Side-chain replacements in an antibody Fv modelled against a pentapeptide repeat protein

The target was a pentapeptide repeat-containing protein from Anaerolineae, possibly one domain of it, with the sequence: MQLTREEIIATIKLAHRNGEVPNLRQADLWWINLNETNLQGIDLSQAYLRRADLSRANLQGTLLTEADLSGANLSGANLRHAELSRADLHEADLRQADLRETDLRGVNLRRAKYNDATLWPANFEPDQMDTIYDSEPGYAFS

The starting design was an antibody Fv: VH: QVQLQQSDAELVKPGASVKISCKASGYIFIVHEMHWVKQKPEQGLEWIGYIYALRDKTKYNEKFKGKATLTADKSSSTAYMQLNSLTSEDSAVYFCKMEPLDYWGQGTTLTVSS VL: DIVMTQSQKFMSTSLGNRVSVTCKASQNVRKVLAWFQQKPGQSPKTLIYSASTRESGVPDRFTGSGSGTDFTLTINNVQSEDLAEYFCQQTYITPYTFGGGTKLEIK

Computed backbone of the complex, before any changes:
Amino acid sequence: MQLTREEIIATIKLAHRNGEVPNLRQADLWWINLNETNLQGIDLSQAYLRRADLSRANLQGTLLTEADLSGANLSGANLRHAELSRADLHEADLRQADLRETDLRGVNLRRAKYNDATLWPANFEPDQMDTIYDSEPGYAFS
Amino acid sequence: QVQLQQSDAELVKPGASVKISCKASGYIFIVHEMHWVKQKPEQGLEWIGYIYALRDKTKYNEKFKGKATLTADKSSSTAYMQLNSLTSEDSAVYFCKMEPLDYWGQGTTLTVSS
Amino acid sequence: DIVMTQSQKFMSTSLGNRVSVTCKASQNVRKVLAWFQQKPGQSPKTLIYSASTRESGVPDRFTGSGSGTDFTLTINNVQSEDLAEYFCQQTYITPYTFGGGTKLEIK
Repeated sequence: MQLTREEIIATIKLAHRNGEVPNLRQADLWWINLNETNLQGIDLSQAYLRRADLSRANLQGTLLTEADLSGANLSGANLRHAELSRADLHEADLRQADLRETDLRGVNLRRAKYNDATLWPANFEPDQMDTIYDSEPGYAFS
Repeated sequence: QVQLQQSDAELVKPGASVKISCKASGYIFIVHEMHWVKQKPEQGLEWIGYIYALRDKTKYNEKFKGKATLTADKSSSTAYMQLNSLTSEDSAVYFCKMEPLDYWGQGTTLTVSS
Repeated sequence: DIVMTQSQKFMSTSLGNRVSVTCKASQNVRKVLAWFQQKPGQSPKTLIYSASTRESGVPDRFTGSGSGTDFTLTINNVQSEDLAEYFCQQTYITPYTFGGGTKLEIK
């Protein structure tokens, strides 16, 4: 059964209070709205996050290995230290996202959008990954 | 409220080592970067480095490699900075700072005097 | 290392005036720049991050602008409690270097 936004937020808050890492491996989270949500350090490996709204979410240190983030809105998200190896980010919106210190080995970035405010790991060249440069902001401000 | 409590001021002799602590409260220590900053009155602020306890990962300003060693104790939610081979140039106030949260420790004054 | 330059070490102004503190990076830091306020004997406090975003609880008379290499902190309607040192920091590329600081005095 797919968790609601409220159930996920409550689970994460409880885990943070207890010093625990919530396990959401392989969770079915299609189209879920988790914008501006604190998701630090949680395990979302192999999760189904297609077209999820993760704009401005805090994903620092999140495990996203092999996750399906295709078409997800990650604009303005903090992905520092996230583990994104072999994740599917095709058509994701990465404008203003912070991807420094991430593991992007084997990632699919085909047609993912970025702008000058997107922060990439050292020595990463997004224009060689079939990405789309789009100077417009990635999400509505206000 | 999140508070960062640093250890007390230190007066030490040249050549000694010191270990400054920074204890977090009210949040998850291991998922935030803990940064260290040196401040001297006439030389401003210098970034020393950070530790990211979840991945046991450190980054150092090259200037401080060999001088500073950053460690963390996850069970006590405490970050440590050890400063070695102290000289008068190490006399400063040292701050810890959490990221992305904007919390600063109160500062630890180190005085290296013969 | 990216050198952050605050060309004015001291600024003096009167209550109610507008002041601008500048910060220049030796190379492009995008918008990954913060402004801090430090009052005598206190820890620094973040005013602005990402060049123009105010930290929670910071009065709207503090505004940040700029990108790339040239950045400005503007303080409108200066108040007596604004007596402090102001400095910038880039956190784009390690080491995360600070500007030399600008001390604001109020006549």

Residues are numbered sequentially along each chain, and binder residues are labelled heavy or light. All structures were predicted, and every outcome rests on a computed assessment of the interface rather than a measurement.

The starting design lay across the target's loops. Heavy CDR-H1 met target Gln40 and Gln60, and heavy Glu33 engaged target Arg80 and His81. CDR-H2 covered target Gly61 and His81 and formed salt bridges to Glu83 and Glu101, while the light chain reached target Arg100, Asp116 and Leu119.

Trial 1. Versus the starting design, tyrosine in place of heavy His32 was predicted to bind far worse. The CDR-H1 histidine had only grazed target Gln40 and Gln60, yet the variant could not be placed reliably on the target. Such slight contacts did not explain the loss, and histidine was retained.

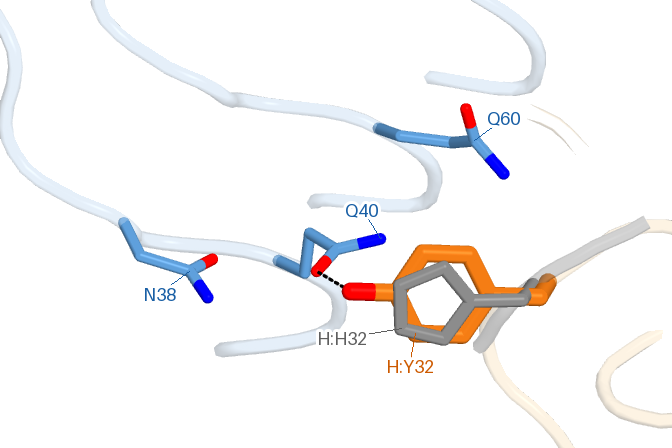
Tyrosine in place of heavy His32 near target Gln40 and Gln60, with the old side chain gray, the new one orange and target residues blue. Each close-up shows one of several predicted models, with close polar atoms joined by dashes; some don't hold up in repeat predictions, and the text doesn't count them.

Trial 2. With phenylalanine in place of heavy Tyr52, predicted binding was enhanced. The CDR-H2 ring still rested against target Gln60 and His81 and now also met Gly61. The tyrosine hydroxyl had made no hydrogen bond to the target, so shedding it may have allowed a closer fit. This became the best design so far.

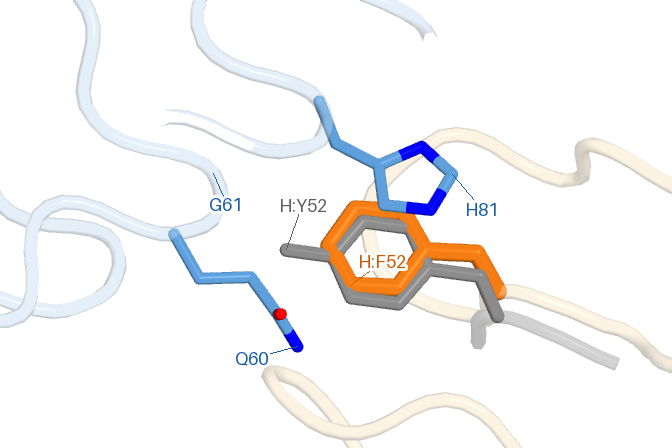
Phenylalanine in place of heavy Tyr52, with target Gln60, Gly61 and His81.

Trial 3. Of the best design so far and a variant with aspartate in place of heavy Leu54, the former was by far the better predicted binder. The CDR-H2 leucine had lain against target Gly61, whereas the variant had no dependable binding arrangement. Covering a glycine with a carboxylate probably cost solvation without supplying a charge partner. Leucine stayed.

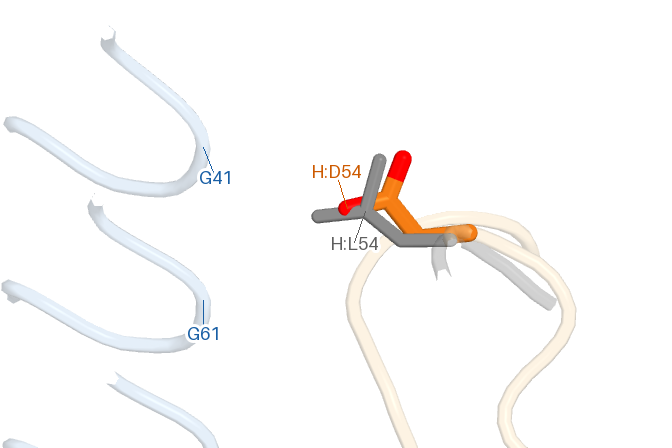
Aspartate in place of heavy Leu54, with target Gly41 and Gly61.

Trial 4. Following the introduction of asparagine in place of heavy Pro100 and lysine in place of light Arg30, the Fv was predicted to bind more strongly. In CDR-H3, the asparagine hydrogen-bonded to target Gln60, which proline had scarcely reached. In CDR-L1, the lysine kept arginine's bond to the target Asp116 backbone and added packing against Leu119. Heavy His32 also gained a hydrogen bond to target Gln40. Both replacements were carried forward, their contributions unresolved.

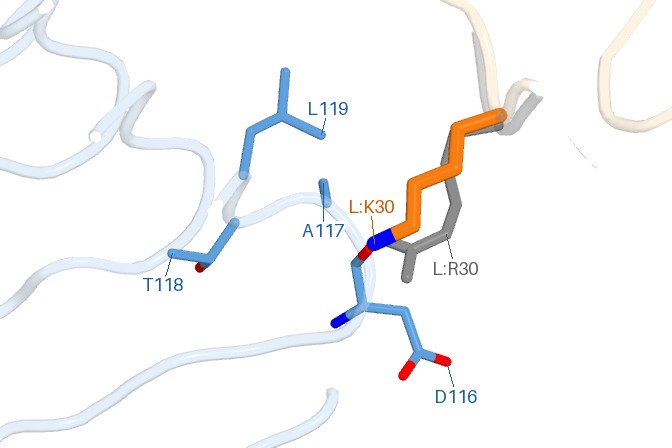
Lysine in place of light Arg30, with target Asp116, Thr118 and Leu119.

Trial 5. Incorporating phenylalanine in place of heavy Val31 left predicted affinity about the same. The larger CDR-H1 side chain extended the packing from target Gln40 to His16 and Gly41. However, heavy Tyr27 lost its packing on target His16 and its bond to the Gln40 backbone, suggesting that gains and losses cancelled. The replacement was not adopted.

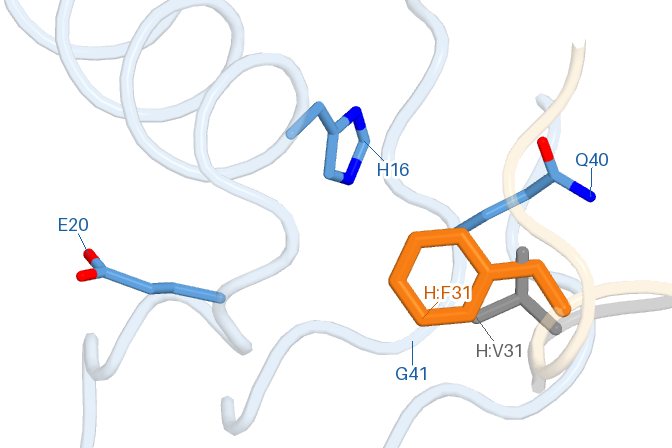
Phenylalanine in place of heavy Val31, with target His16, Gln40 and Gly41.

Trial 6. For alanine in place of heavy Glu33 with tyrosine in place of heavy Leu54, the computed verdict was weaker binding. Alanine gave up the glutamate's hydrogen bond and close packing with target His81. The tyrosine shifted from target Gly61 to Gly41 and Leu63, bonding to the Gly41 backbone, while heavy Lys57 lost its salt bridge to target Glu101. A looser hold around His81 was a plausible cause, but neither replacement was isolated. Both were dropped.

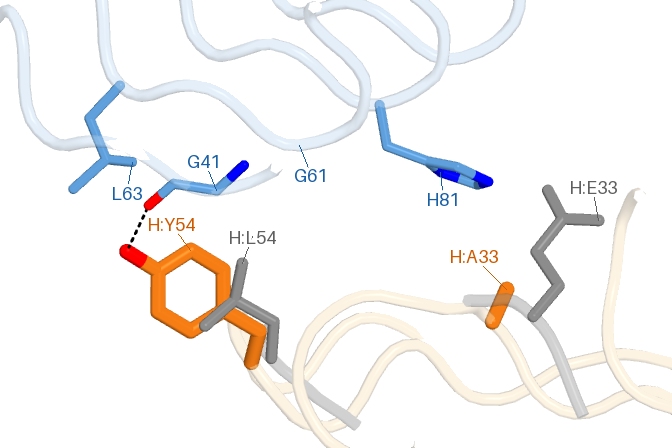
Alanine in place of heavy Glu33 and tyrosine in place of heavy Leu54, with target Gly41, Gly61, Leu63 and His81.

Trial 7. Versus the best design so far, arginine in place of light Thr94 was predicted to bind about equally well. The CDR-L3 threonine had made no lasting contact, and arginine formed a salt bridge to target Glu101. Heavy Tyr50 also bonded to that glutamate, but heavy Lys57 and Lys59 lost their bridges to it. The carboxylate apparently just exchanged partners, and threonine was kept.

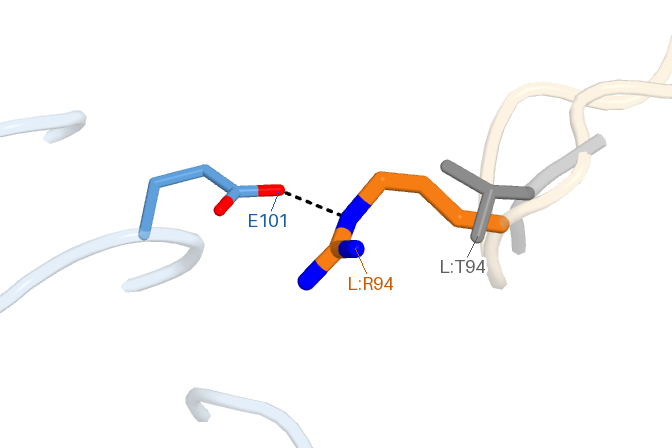
Arginine in place of light Thr94, with target Glu101.

Trial 8. The heavy chain received asparagine in place of Tyr27, glutamine in place of Val31, tyrosine in place of Leu54 and arginine in place of Lys59; predicted binding was greatly diminished. Asparagine lost the ring's contacts with target His16, Gly19, Glu20 and Gln40. Glutamine bonded to target His16, the new tyrosine moved from Gly61 to Val21 and Gly41, and arginine preserved the Glu101 bridge. Lost aromatic packing may have outweighed the additions, although no single cause was established. None was retained.

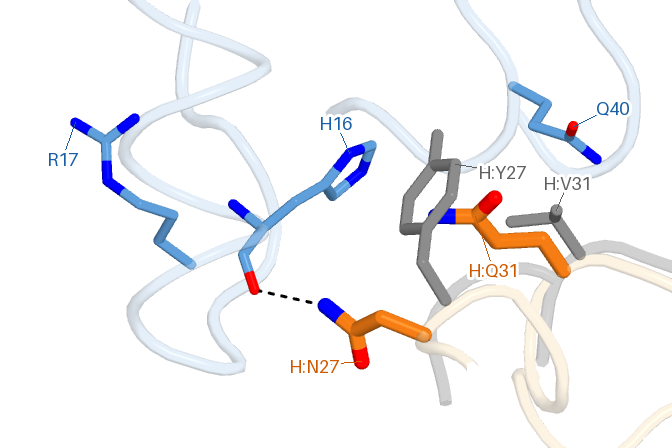
Asparagine in place of heavy Tyr27 and glutamine in place of heavy Val31 near target His16 and Gln40, with the old binder laid onto the new pose.

Trial 9. The next variant carried arginine in place of heavy Tyr50, tyrosine in place of heavy Phe52, lysine in place of heavy Arg55 and lysine in place of light Tyr92. Of the two designs, the best so far was much the better predicted binder. The replaced rings had packed against target Gln60, Gly61, His81 and Leu119, and heavy Arg55 had engaged target Gly61, Leu63 and Glu83. The variant lacked a credible docking, perhaps because flexible cations replaced flat packing surfaces, and was discarded.

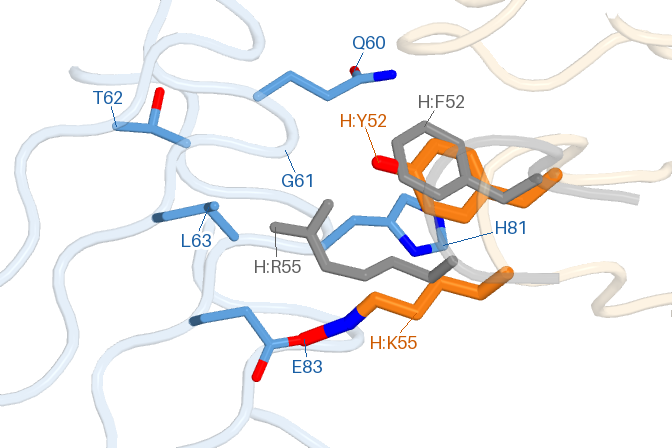
Lysine in place of heavy Arg55 and tyrosine in place of heavy Phe52, with target Gln60, Gly61, His81 and Glu83.

Trial 10. With tryptophan in place of Tyr27, tyrosine in place of His32, arginine in place of Tyr50 and threonine in place of Phe52, all in the heavy chain, the Fv was predicted to bind far more weakly. The original residues had contacted the target from His16 through Gln40 to His81, and no convincing complex remained. Removing both rings beside target His81 was one possible reason among several. The set was rejected.

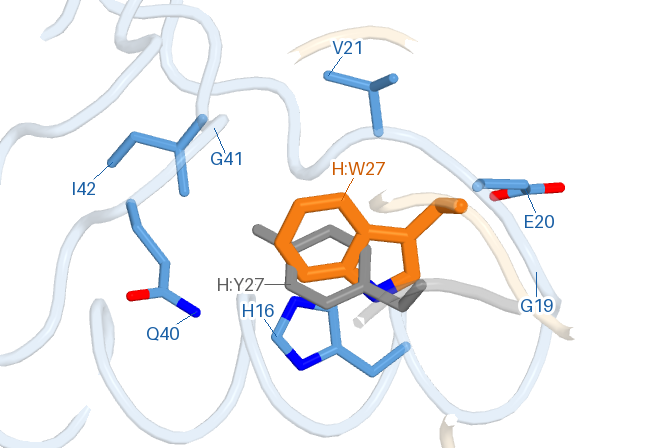
Tryptophan in place of heavy Tyr27, with target His16, Gly19, Glu20 and Gln40.

Trial 11. Incorporating aspartate in place of heavy Asn100 and arginine in place of light Thr94 scarcely altered predicted affinity. Aspartate traded the hydrogen bond to target Gln60 for a salt bridge to Arg80. Arginine again paired with target Glu101 as heavy Lys59 let go. Both appeared to be even exchanges, and neither was adopted.

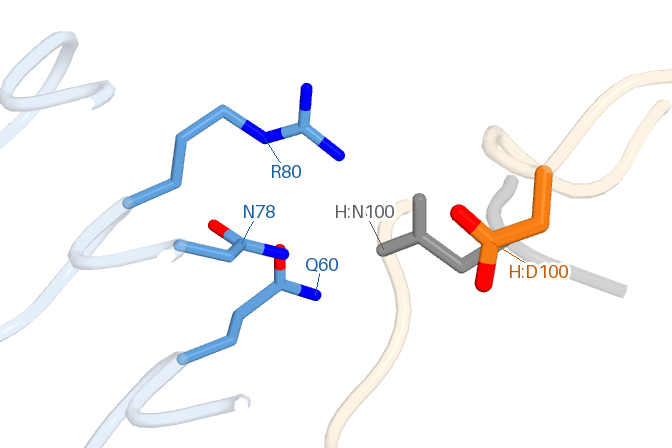
Aspartate in place of heavy Asn100, with target Gln60 and Arg80.

Trial 12. For heavy-chain asparagine in place of Tyr27, glutamate in place of Ile30, tyrosine in place of His32 and glutamate in place of Arg55, the computed verdict was much worse binding. Heavy Tyr27 and His32 had bonded to target Gln40, and heavy Ile30 had brushed target Val21. The variant's position was uncertain, but reversing the charge that had paired with target Glu83 could have introduced repulsion. All four were set aside.

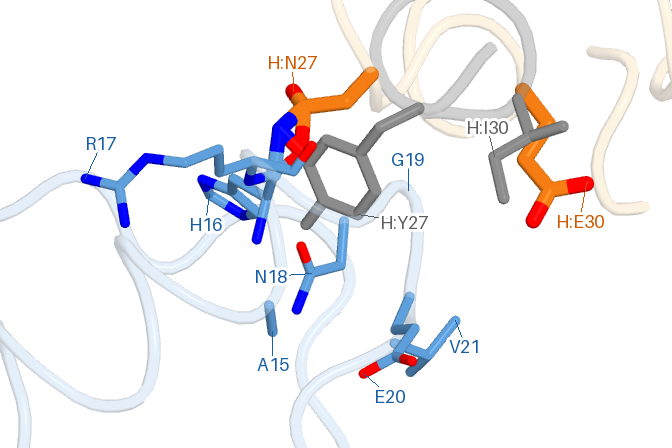
Asparagine in place of heavy Tyr27 and glutamate in place of heavy Ile30, with target His16, Glu20 and Val21.

Trial 13. Versus the best design so far, a variant with phenylalanine in place of heavy Val31, tyrosine in place of heavy His32, glycine in place of heavy Asp102 and arginine in place of light Thr94 was predicted to bind better. Phenylalanine covered target His16, Gln40 and Gly41, tyrosine kept the hydrogen bond to Gln40, and arginine bridged to Glu101. Heavy position 102, in CDR-H3, made no persistent contact before or after. The phenylalanine and arginine had each been neutral alone, so the gain may have come from the combination or from an indirect effect of glycine on the loop. All four were carried forward.

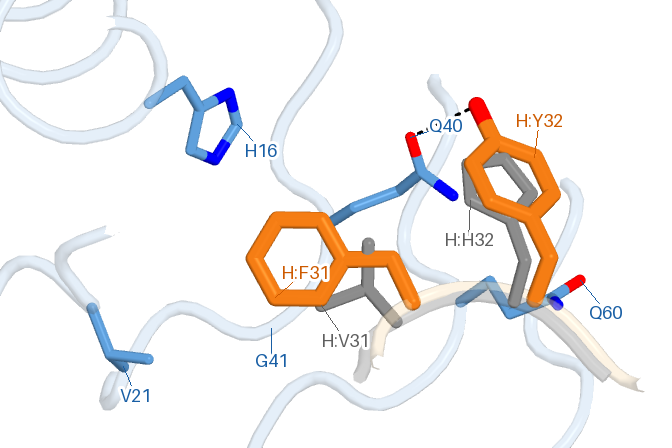
Phenylalanine in place of heavy Val31 and tyrosine in place of heavy His32, with target His16, Gln40, Gly41 and Gln60.

Trial 14. With histidine restored in place of heavy Tyr32, predicted binding was essentially preserved. The hydrogen bond to target Gln40 gave way to glancing contact with Gln40 and Gln60. Tyrosine thus seemed unnecessary for the preceding gain, and its harm in trial 1 evidently depended on the surrounding sequence. It remained in the best design so far.

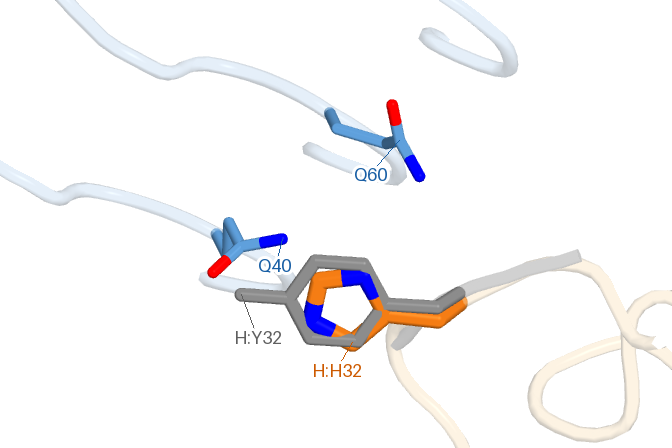
Histidine in place of heavy Tyr32, with target Gln40 and Gln60.

Trial 15. Of the best design so far and a variant with asparagine in place of heavy Tyr50, the former was predicted to bind far better. The CDR-H2 tyrosine had packed against target His81 and Glu101 and hydrogen-bonded to the latter. Asparagine held neither, and light Tyr96 also lost its bond to target Glu101. The ring's reach and flat surface probably both mattered, and tyrosine was kept.

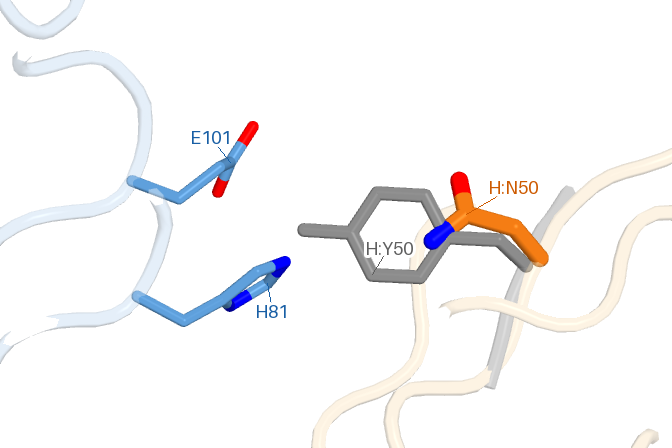
Asparagine in place of heavy Tyr50, with target His81 and Glu101.

The best design overall came from trial 13. It had a confidently modelled interface and was predicted to bind far better than the start. Its sequence was: VH: QVQLQQSDAELVKPGASVKISCKASGYIFIFYEMHWVKQKPEQGLEWIGYIFALRDKTKYNEKFKGKATLTADKSSSTAYMQLNSLTSEDSAVYFCKMENLGYWGQGTTLTVSS VL: DIVMTQSQKFMSTSLGNRVSVTCKASQNVKKVLAWFQQKPGQSPKTLIYSASTRESGVPDRFTGSGSGTDFTLTINNVQSEDLAEYFCQQTYIRPYTFGGGTKLEIK

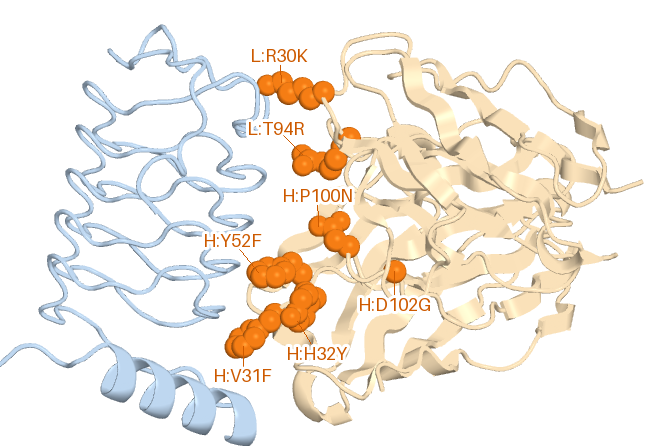
The final complex, with the target pale blue, the binder pale orange and side chains that differ from the start shown as orange spheres.

The predictions favored aromatic packing around target His81, with tyrosine at heavy 50 and phenylalanine at heavy 52, and an uncharged leucine at heavy 54 against target Gly61. Heavy Glu33, bonded to target Arg80 and His81, and heavy Arg55, bonded to the Gly61 backbone, appeared worth keeping, although each was replaced only in combinations. At the edges, the favored design set heavy Phe31 against target His16 and Gln40, and light Lys30 and Tyr92 along the stretch from target Asp116 to Leu119. Heavy 32 accepted histidine or tyrosine in that background, while heavy 100 suited a small polar side chain. Target Glu101 drew a cation and tyrosine hydroxyls, but offering another cation alone brought no predicted gain. The clearest things to avoid were a short polar residue at heavy 50 and a carboxylate at heavy 54, followed by combinations that stripped the rings from His81 or set an acid opposite target Glu83.